The binder covered a largely helical surface of a Lactobacillus bacteriocin immunity protein, where exposed aromatic and aliphatic side chains lay among charged and polar ones. It was a nanobody, with three binding loops (CDR1 to CDR3) on a supporting framework.

Target sequence: METSSSEKLRQDIFNYLLRNENRDFEKDYQAIINTILIAVNAEDLYSMTNREVHYARLVFNKIMETRALVDGGKDE

Starting nanobody: QVQLVESGGGLVQAGDSLRLSCAASGRYDSIFAMGWFRQAPGKERERVASIIVENDNTDYADSVKGRFTISRDNAKRTLYLQMNTLKPEDTAVYYCAAVDRDGNFYWGQGTQVTVSS

A model of the two together, with the target as the first chain:
């Protein structure tokens, strides 16, 4: 059964890409999901415990932070 | 697996309204979000509007805010896009999309909308 924190994380990733994506939304969404799953050694988002979701969110935050740094550096 | 079929496209004049429908079948209960995307010739596919199934939270591209409205009828498993005050710039193939909890995307075949000036 999917936890409410897992559902919230899935929605946050989706909404992030809606606001920040100007390329292939589908490919980017799937890539971010897969990167998070690999990083936390999980099979899927919806089967994670609340503790596992906590670490998955830290990974997602780093992805967002890194993309913002890359975007800020594009003019270099 | 979810199948999506769009309808309601056509040729209209600038200023007209059009309503697109998207009928969903298959494993609808696994879908967490749906949306409308569009692609004009020679351009990248762009998001038009989206809706989160659980709470019906909507989001719109800036270019359509105030003119387009996404809605859905859960009983009929149908997604709608009401397009008002159409402009030639809205000319595109419009695609219905759904995303399941596994992250898989499902796309319809597309329906052409042509707005003549």
């Amino acid at each position: 059964m999917e936890t409410s924190s897992s559902e919230k994380l899935r929605q946050d990733i989706f909404n992030y890409l809606l606001r920040n994506e100007n390329r292939d939304f589908e490919k980017d969404y799937q890539a971010i999901i897969n990167t998070i799953l690999i990083a936390v050694n999980a099979e899927d988002l919806y089967s994670m415990t609340n503790r596992e979701v906590h670490y998955a969110r830290l990974v997602f935050n780093k992805i967002m932070e890194t993309r913002a740094l890359v975007d800020g550096g594009k003019d270099e | 697996q979810v199948q999506l079929v769009e309808s309601g496209g056509g040729l209209v004049q600038a200023g007209d309204s059009l309503r697109l429908s998207c009928a969903a079948s298959g494993r609808y209960d696994s879908i967490f979000a749906m949306g409308w995307f569009r692609q004009a010739p020679g351009k990248e596919r762009e998001r038009v509007a989206s809706i989160i199934v659980e709470n019906d939270n909507t989001d719109y591209a800036d270019s359509v805010k105030g003119r387009f409205t996404i809605s859905r009828d859960n009983a009929k498993r149908t997604l709608y896009l009401q397009m008002n005050t159409l402009k030639p710039e809205d000319t595109a193939v419009y695609y219905c999309a759904a995303v399941d909890r596994d992250g898989n995307f499902y796309w319809g075949q597309g329906t052409q909308v042509t707005v003549s000036s």

Residues are numbered sequentially along each chain, not by an antibody scheme. Every structure and outcome described here came from computation, and none from an assay. Each candidate was made from, and compared with, the working design, meaning the best one found up to that point.

The first candidate combined S50V, R101S and F105E. The binder's Ser50 had rested on target Phe14 and Leu18, Arg101 had engaged target Glu2 and Arg10, and Phe105 had covered target Phe25, Glu26 and Tyr29. Predicted binding of the mutant was diminished. No reliable pose emerged, but a carboxylate beside target Glu26 may have been repelled.

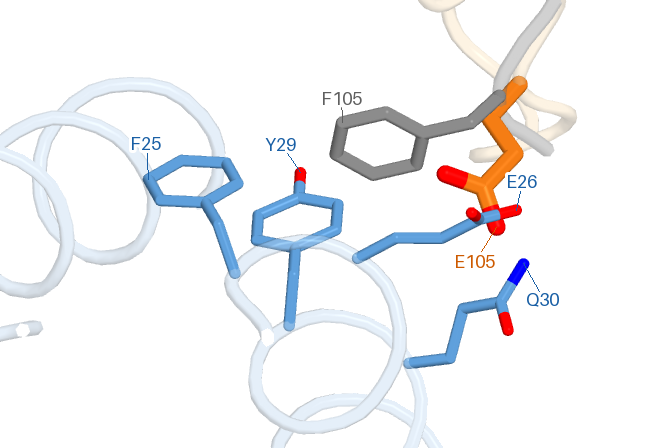
F105E, overlaid on the earlier pose near target Phe25, Glu26 and Tyr29, with the old side chain gray, the new one orange and target residues blue. Only one of the repeated predictions is pictured each time, with dashes for its possible hydrogen bonds; only those that persist from model to model count as bonds in the text.

D59Y and R101Y replaced binder residues that had formed salt bridges with target Arg19 and Glu2, respectively. According to the prediction, this variant bound worse than the working design. Its placement was uncertain, though lost charge pairing could have contributed.

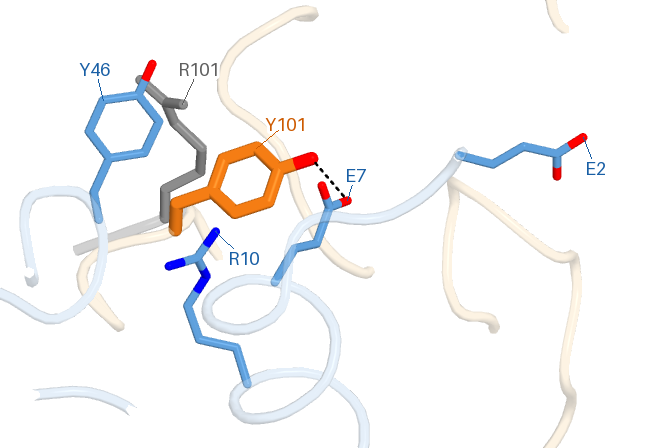
R101Y with target Glu2, Glu7, Arg10 and Tyr46.

F32I and F105L exchanged aromatic rings for aliphatic groups. Phe32, in CDR1, had lain against target Arg10, Phe14 and Tyr29, and Phe105, in CDR3, against the patch around target Phe25. Together the changes impaired modelled binding. The geometry was unresolved, but branched side chains may cover these surfaces less fully than flat rings.

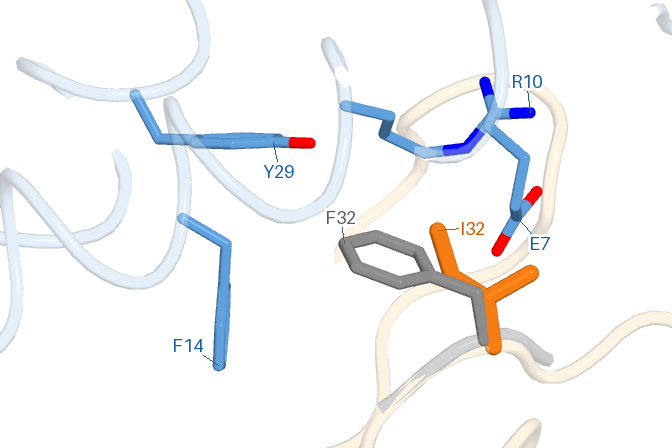
F32I, overlaid on the earlier pose near target Arg10, Phe14 and Tyr29.

V99L lengthened a CDR3 residue that had only grazed target Phe14 and Tyr29. The mutant's computed binding was reduced, and there was no dependable structure to explain why.

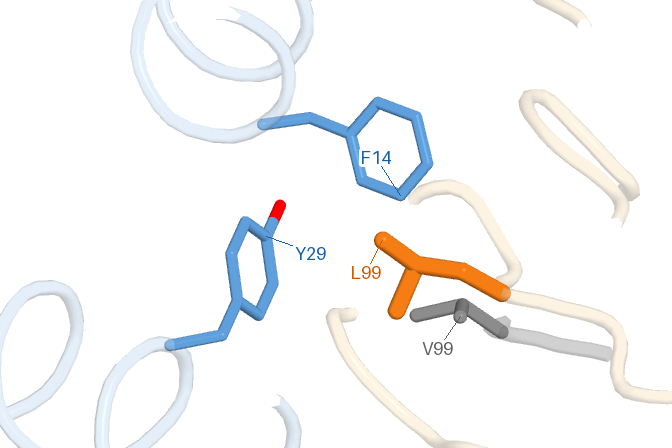
V99L with target Phe14 and Tyr29.

The next candidate joined V99L to N57F and G103D. The binder's Asn57 had lacked a steady partner, while Gly103 had made a backbone hydrogen bond to target Gln30. This variant was predicted to bind better and became the working design.

Phe57 now rested on target Asn15, and Leu99 on target Phe14 and Tyr29. Asp103 kept the backbone bond, formed a salt bridge with target Arg10, hydrogen-bonded to target Tyr29 and lay against that ring and target Ile33. Nearby, the binder's Phe32 traded target Tyr29 for Gln11. Since V99L alone had been unfavorable, the gain presumably needed its companions, with the well-connected aspartate a plausible but unproven source.

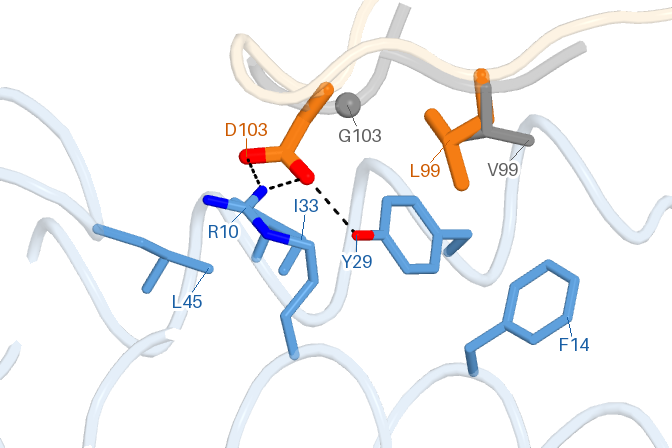
G103D and V99L with target Arg10, Phe14, Tyr29 and Ile33.

I52F, R101Y and D102S followed. Ile52, in CDR2, had touched target Phe14, Arg101 had held a backbone hydrogen bond to target Arg10, and Asp102 had brushed target Tyr46. Swapped into the working design, the changes weakened predicted binding. Without a trustworthy pose, crowding by the new ring at binder position 52 remained only one possibility.

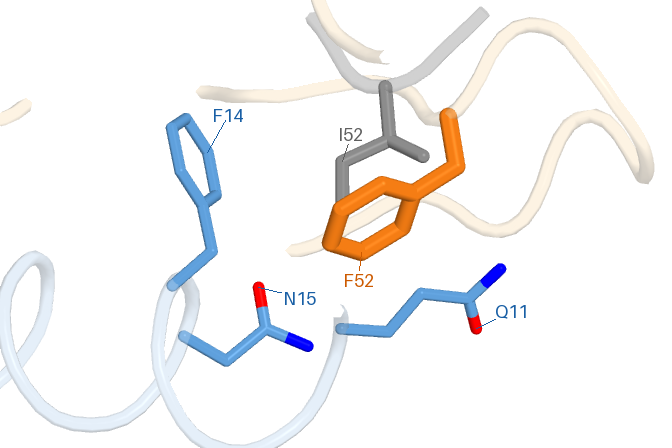
I52F with target Gln11, Phe14 and Asn15.

S50D and I52Y altered CDR2 residues that had both leaned on target Phe14. Computed binding of the mutant fell sharply, and no clear arrangement was found. Burying a charge beside that ring, or adding bulk there, may have been costly.

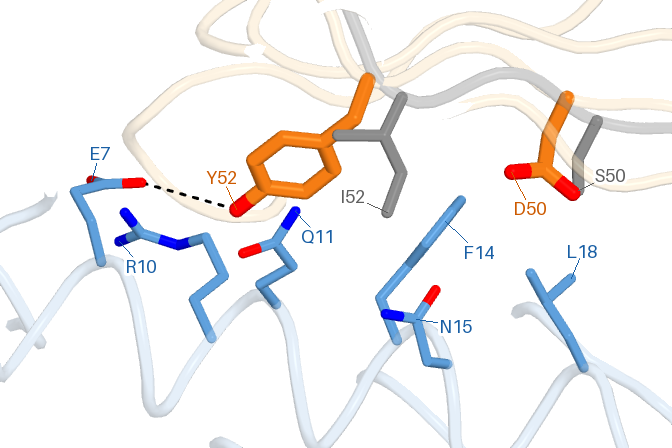
I52Y and S50D with target Gln11, Phe14, Asn15 and Leu18.

D103Y replaced the binder aspartate that had linked target Arg10 and Tyr29. By the prediction, the variant bound far worse. Although it could not be placed reliably, this single change suggested that the site suited a small carboxylate much better than a large neutral ring.

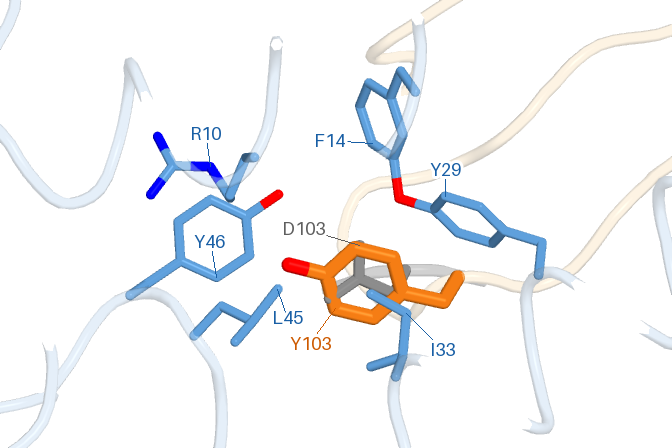
D103Y with target Arg10, Tyr29 and Ile33.

D59N and L99G came next. The binder's Asp59 had touched target Leu18 and paired with target Arg19, while Leu99 had sat against target Phe14 and Tyr29. The changes severely impaired modelled binding and left the pose in doubt. Either the lost charge or a cavity left by glycine could have been responsible.

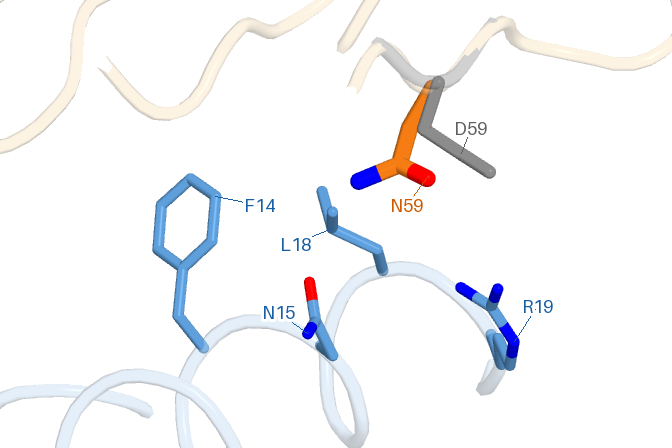
D59N, overlaid on the earlier pose near target Leu18 and Arg19.

Another candidate carried F32L, D103E and N104Q. The binder's Phe32 had contacted target Arg10, Gln11 and Phe14, Asp103 had bridged target Arg10 and Tyr29, and Asn104 had skimmed target Gln30. Predicted binding was greatly diminished, with no settled complex. Glutamate kept the charge but may have been too long, although the missing ring at binder position 32 could equally have mattered.

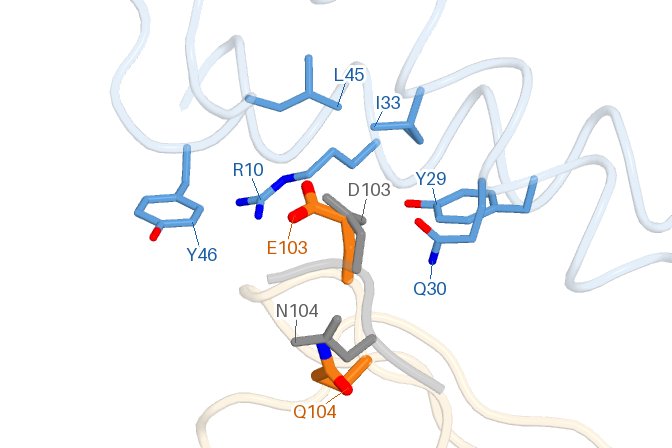
D103E and N104Q with target Arg10, Tyr29 and Gln30.

R101Y was then paired with N104R. In CDR3, Arg101 had made its backbone bond to target Arg10, and Asn104 had scarcely reached target Gln30. According to the prediction, the variant bound better, and both changes were kept. Tyr101 preserved the backbone bond and lay against target Glu7 and Arg10, whereas Arg104 remained peripheral. The added packing may have helped, but R101Y had also appeared in two poorer candidates, so any benefit seemed to depend on the accompanying residues.

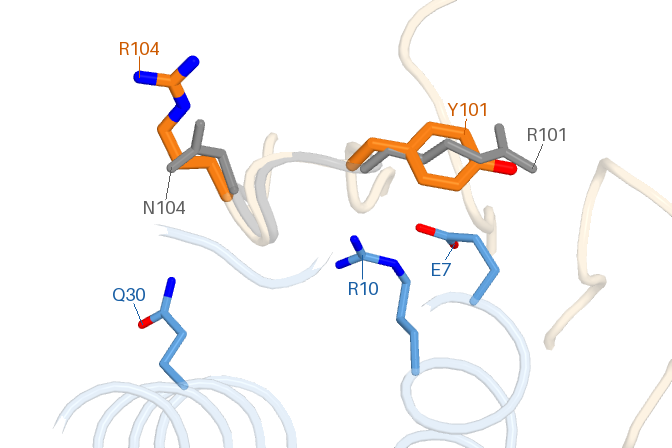
R101Y and N104R with target Glu7, Arg10 and Gln30.

I52Q placed an amide where the binder's isoleucine had touched target Phe14. The change boosted computed binding and was carried forward. Gln52 retained that contact and added a hydrogen bond to target Asn15. Elsewhere, framework Arg45 gained a salt bridge to target Glu26, and binder Glu54 lost a hydrogen bond to target Thr3. A slender, flexible side chain probably served both the target's ring and its polar neighbor in a way the aromatics tried earlier could not.

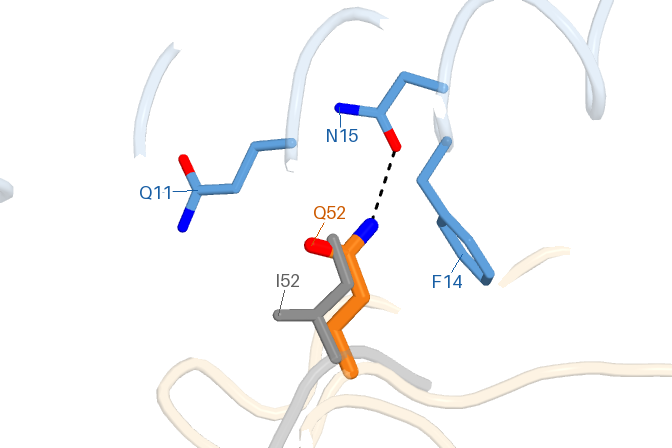
I52Q with target Gln11, Phe14 and Asn15.

Q52E, F57K and D102N were introduced together. The binder's Gln52 had engaged target Phe14 and Asn15, Phe57 had by now only brushed target Asn15, Leu18 and Arg19, and Asp102 had grazed target Tyr46. Predicted binding was roughly preserved, and the candidate was not adopted. Glu52 stayed on target Phe14 but lost the hydrogen bond to target Asn15, which Lys57 supplied instead, despite lying near the like charge of target Arg19. Asn102 remained marginal. These gains and losses may have cancelled.

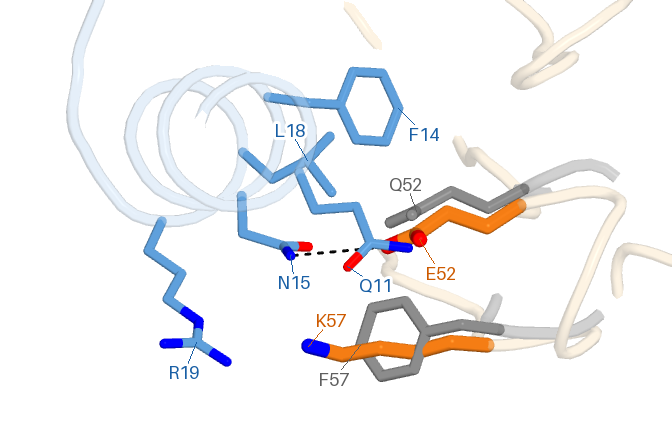
Q52E and F57K with target Phe14, Asn15 and Arg19.

L99Y enlarged the binder residue seated against target Phe14 and Tyr29. The variant was predicted to bind far worse than the working design. No credible pose was obtained, but the space was probably too tight for tyrosine.

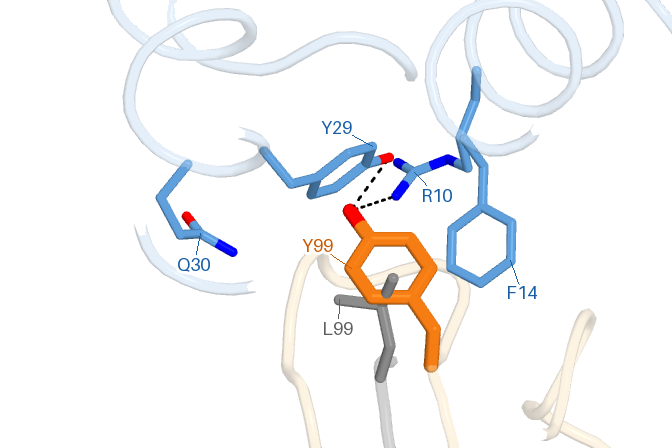
L99Y with target Arg10, Phe14 and Tyr29.

L99V, Y101D and D103Y all fell in CDR3, where the old residues had together engaged target Glu7, Arg10, Phe14, Tyr29, Gln30 and Ile33. Swapped in, they strongly impaired computed binding, and the new contacts could not be defined. D103Y had been damaging alone and may have sufficed, while an aspartate near target Glu7 could have added repulsion.

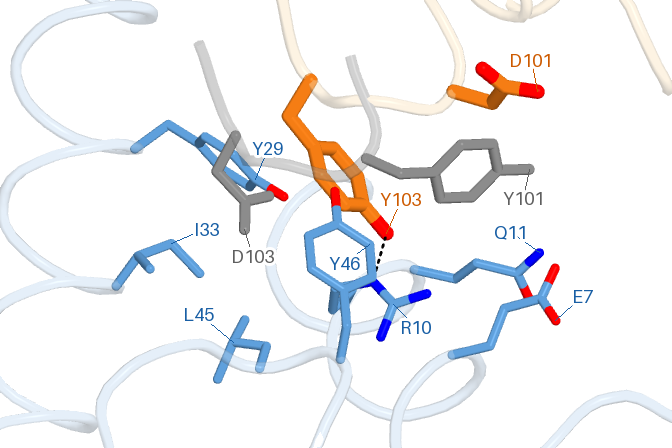
D103Y and Y101D with target Glu7, Arg10, Tyr29 and Ile33.

D56G and D100L removed aspartates from CDR2 and CDR3, neither of which had steadily touched the target. The mutant's predicted binding was enhanced, and it became the working design. The new residues made no steady contact either, so the interface did not explain the gain. Altered loop shape or reduced negative charge might have contributed.

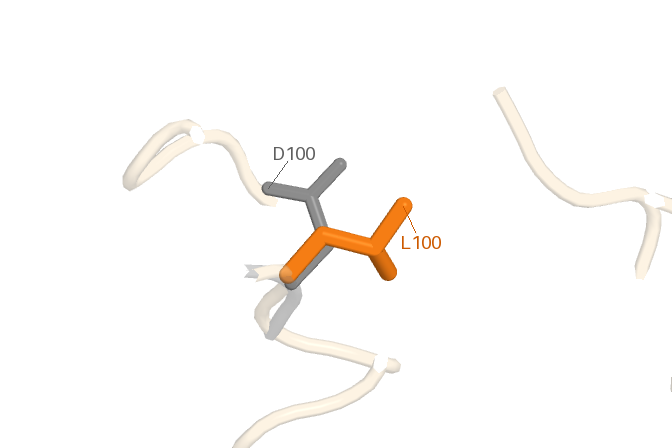
D100L, with no target residue close enough to be drawn.

F105I replaced the binder ring that had covered target Phe25, Glu26 and Tyr29. According to the prediction, the variant bound far worse. Its pose was uncertain, but the result agreed with the earlier glutamate and leucine candidates in suggesting that this patch favored a broad aromatic face.

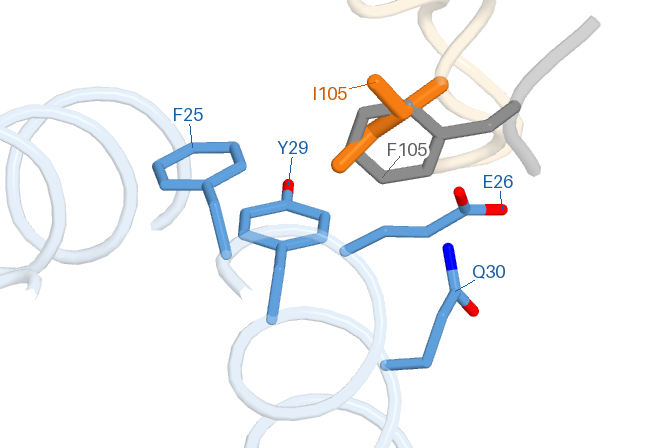
F105I with target Phe25, Glu26, Tyr29 and Gln30.

The best design overall carried I52Q, D56G, N57F, V99L, D100L, R101Y, G103D and N104R. It was predicted to bind far better than the starting nanobody, and its interface was modelled with confidence.

Final sequence: QVQLVESGGGLVQAGDSLRLSCAASGRYDSIFAMGWFRQAPGKERERVASIQVENGFTDYADSVKGRFTISRDNAKRTLYLQMNTLKPEDTAVYYCAALLYDDRFYWGQGTQVTVSS

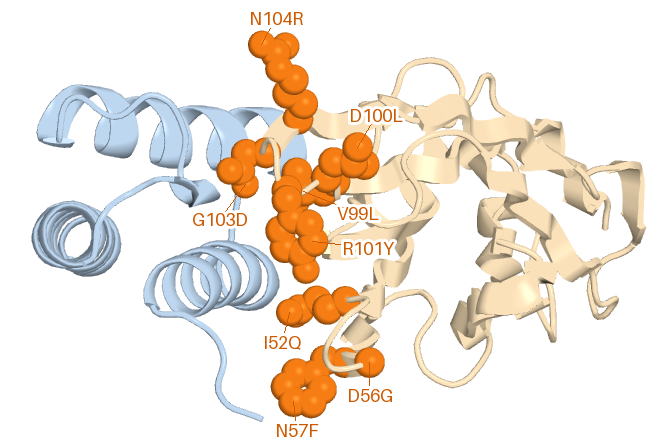
The final complex, with the target pale blue, the binder pale orange and side chains that differ from the start as orange spheres.

The predictions favored a binder that covered the target's exposed rings with closely fitted hydrophobic groups: Phe32 and Ala33 on target Phe14, Leu99 on target Phe14 and Tyr29, and Phe105 on target Phe25 and Tyr29. Leu99 was favored only once Phe57 and Asp103 accompanied it. Framework Phe37, Arg47 and Trp107 extended the cover over target Leu18, Phe25 and Glu26. Around this core, the preferred binder had a short acid at position 103 for target Arg10 and Tyr29, a flexible amide at 52 for target Asn15 and, in a suitable context, a tyrosine at 101 against target Glu7 and Arg10. The predictions most clearly disfavored tyrosine at binder positions 99 or 103 and loss of the ring at 105. On the weaker evidence of combined changes, they also argued against aliphatic residues at 32, aspartate at 50, aromatics at 52 and glycine at 99.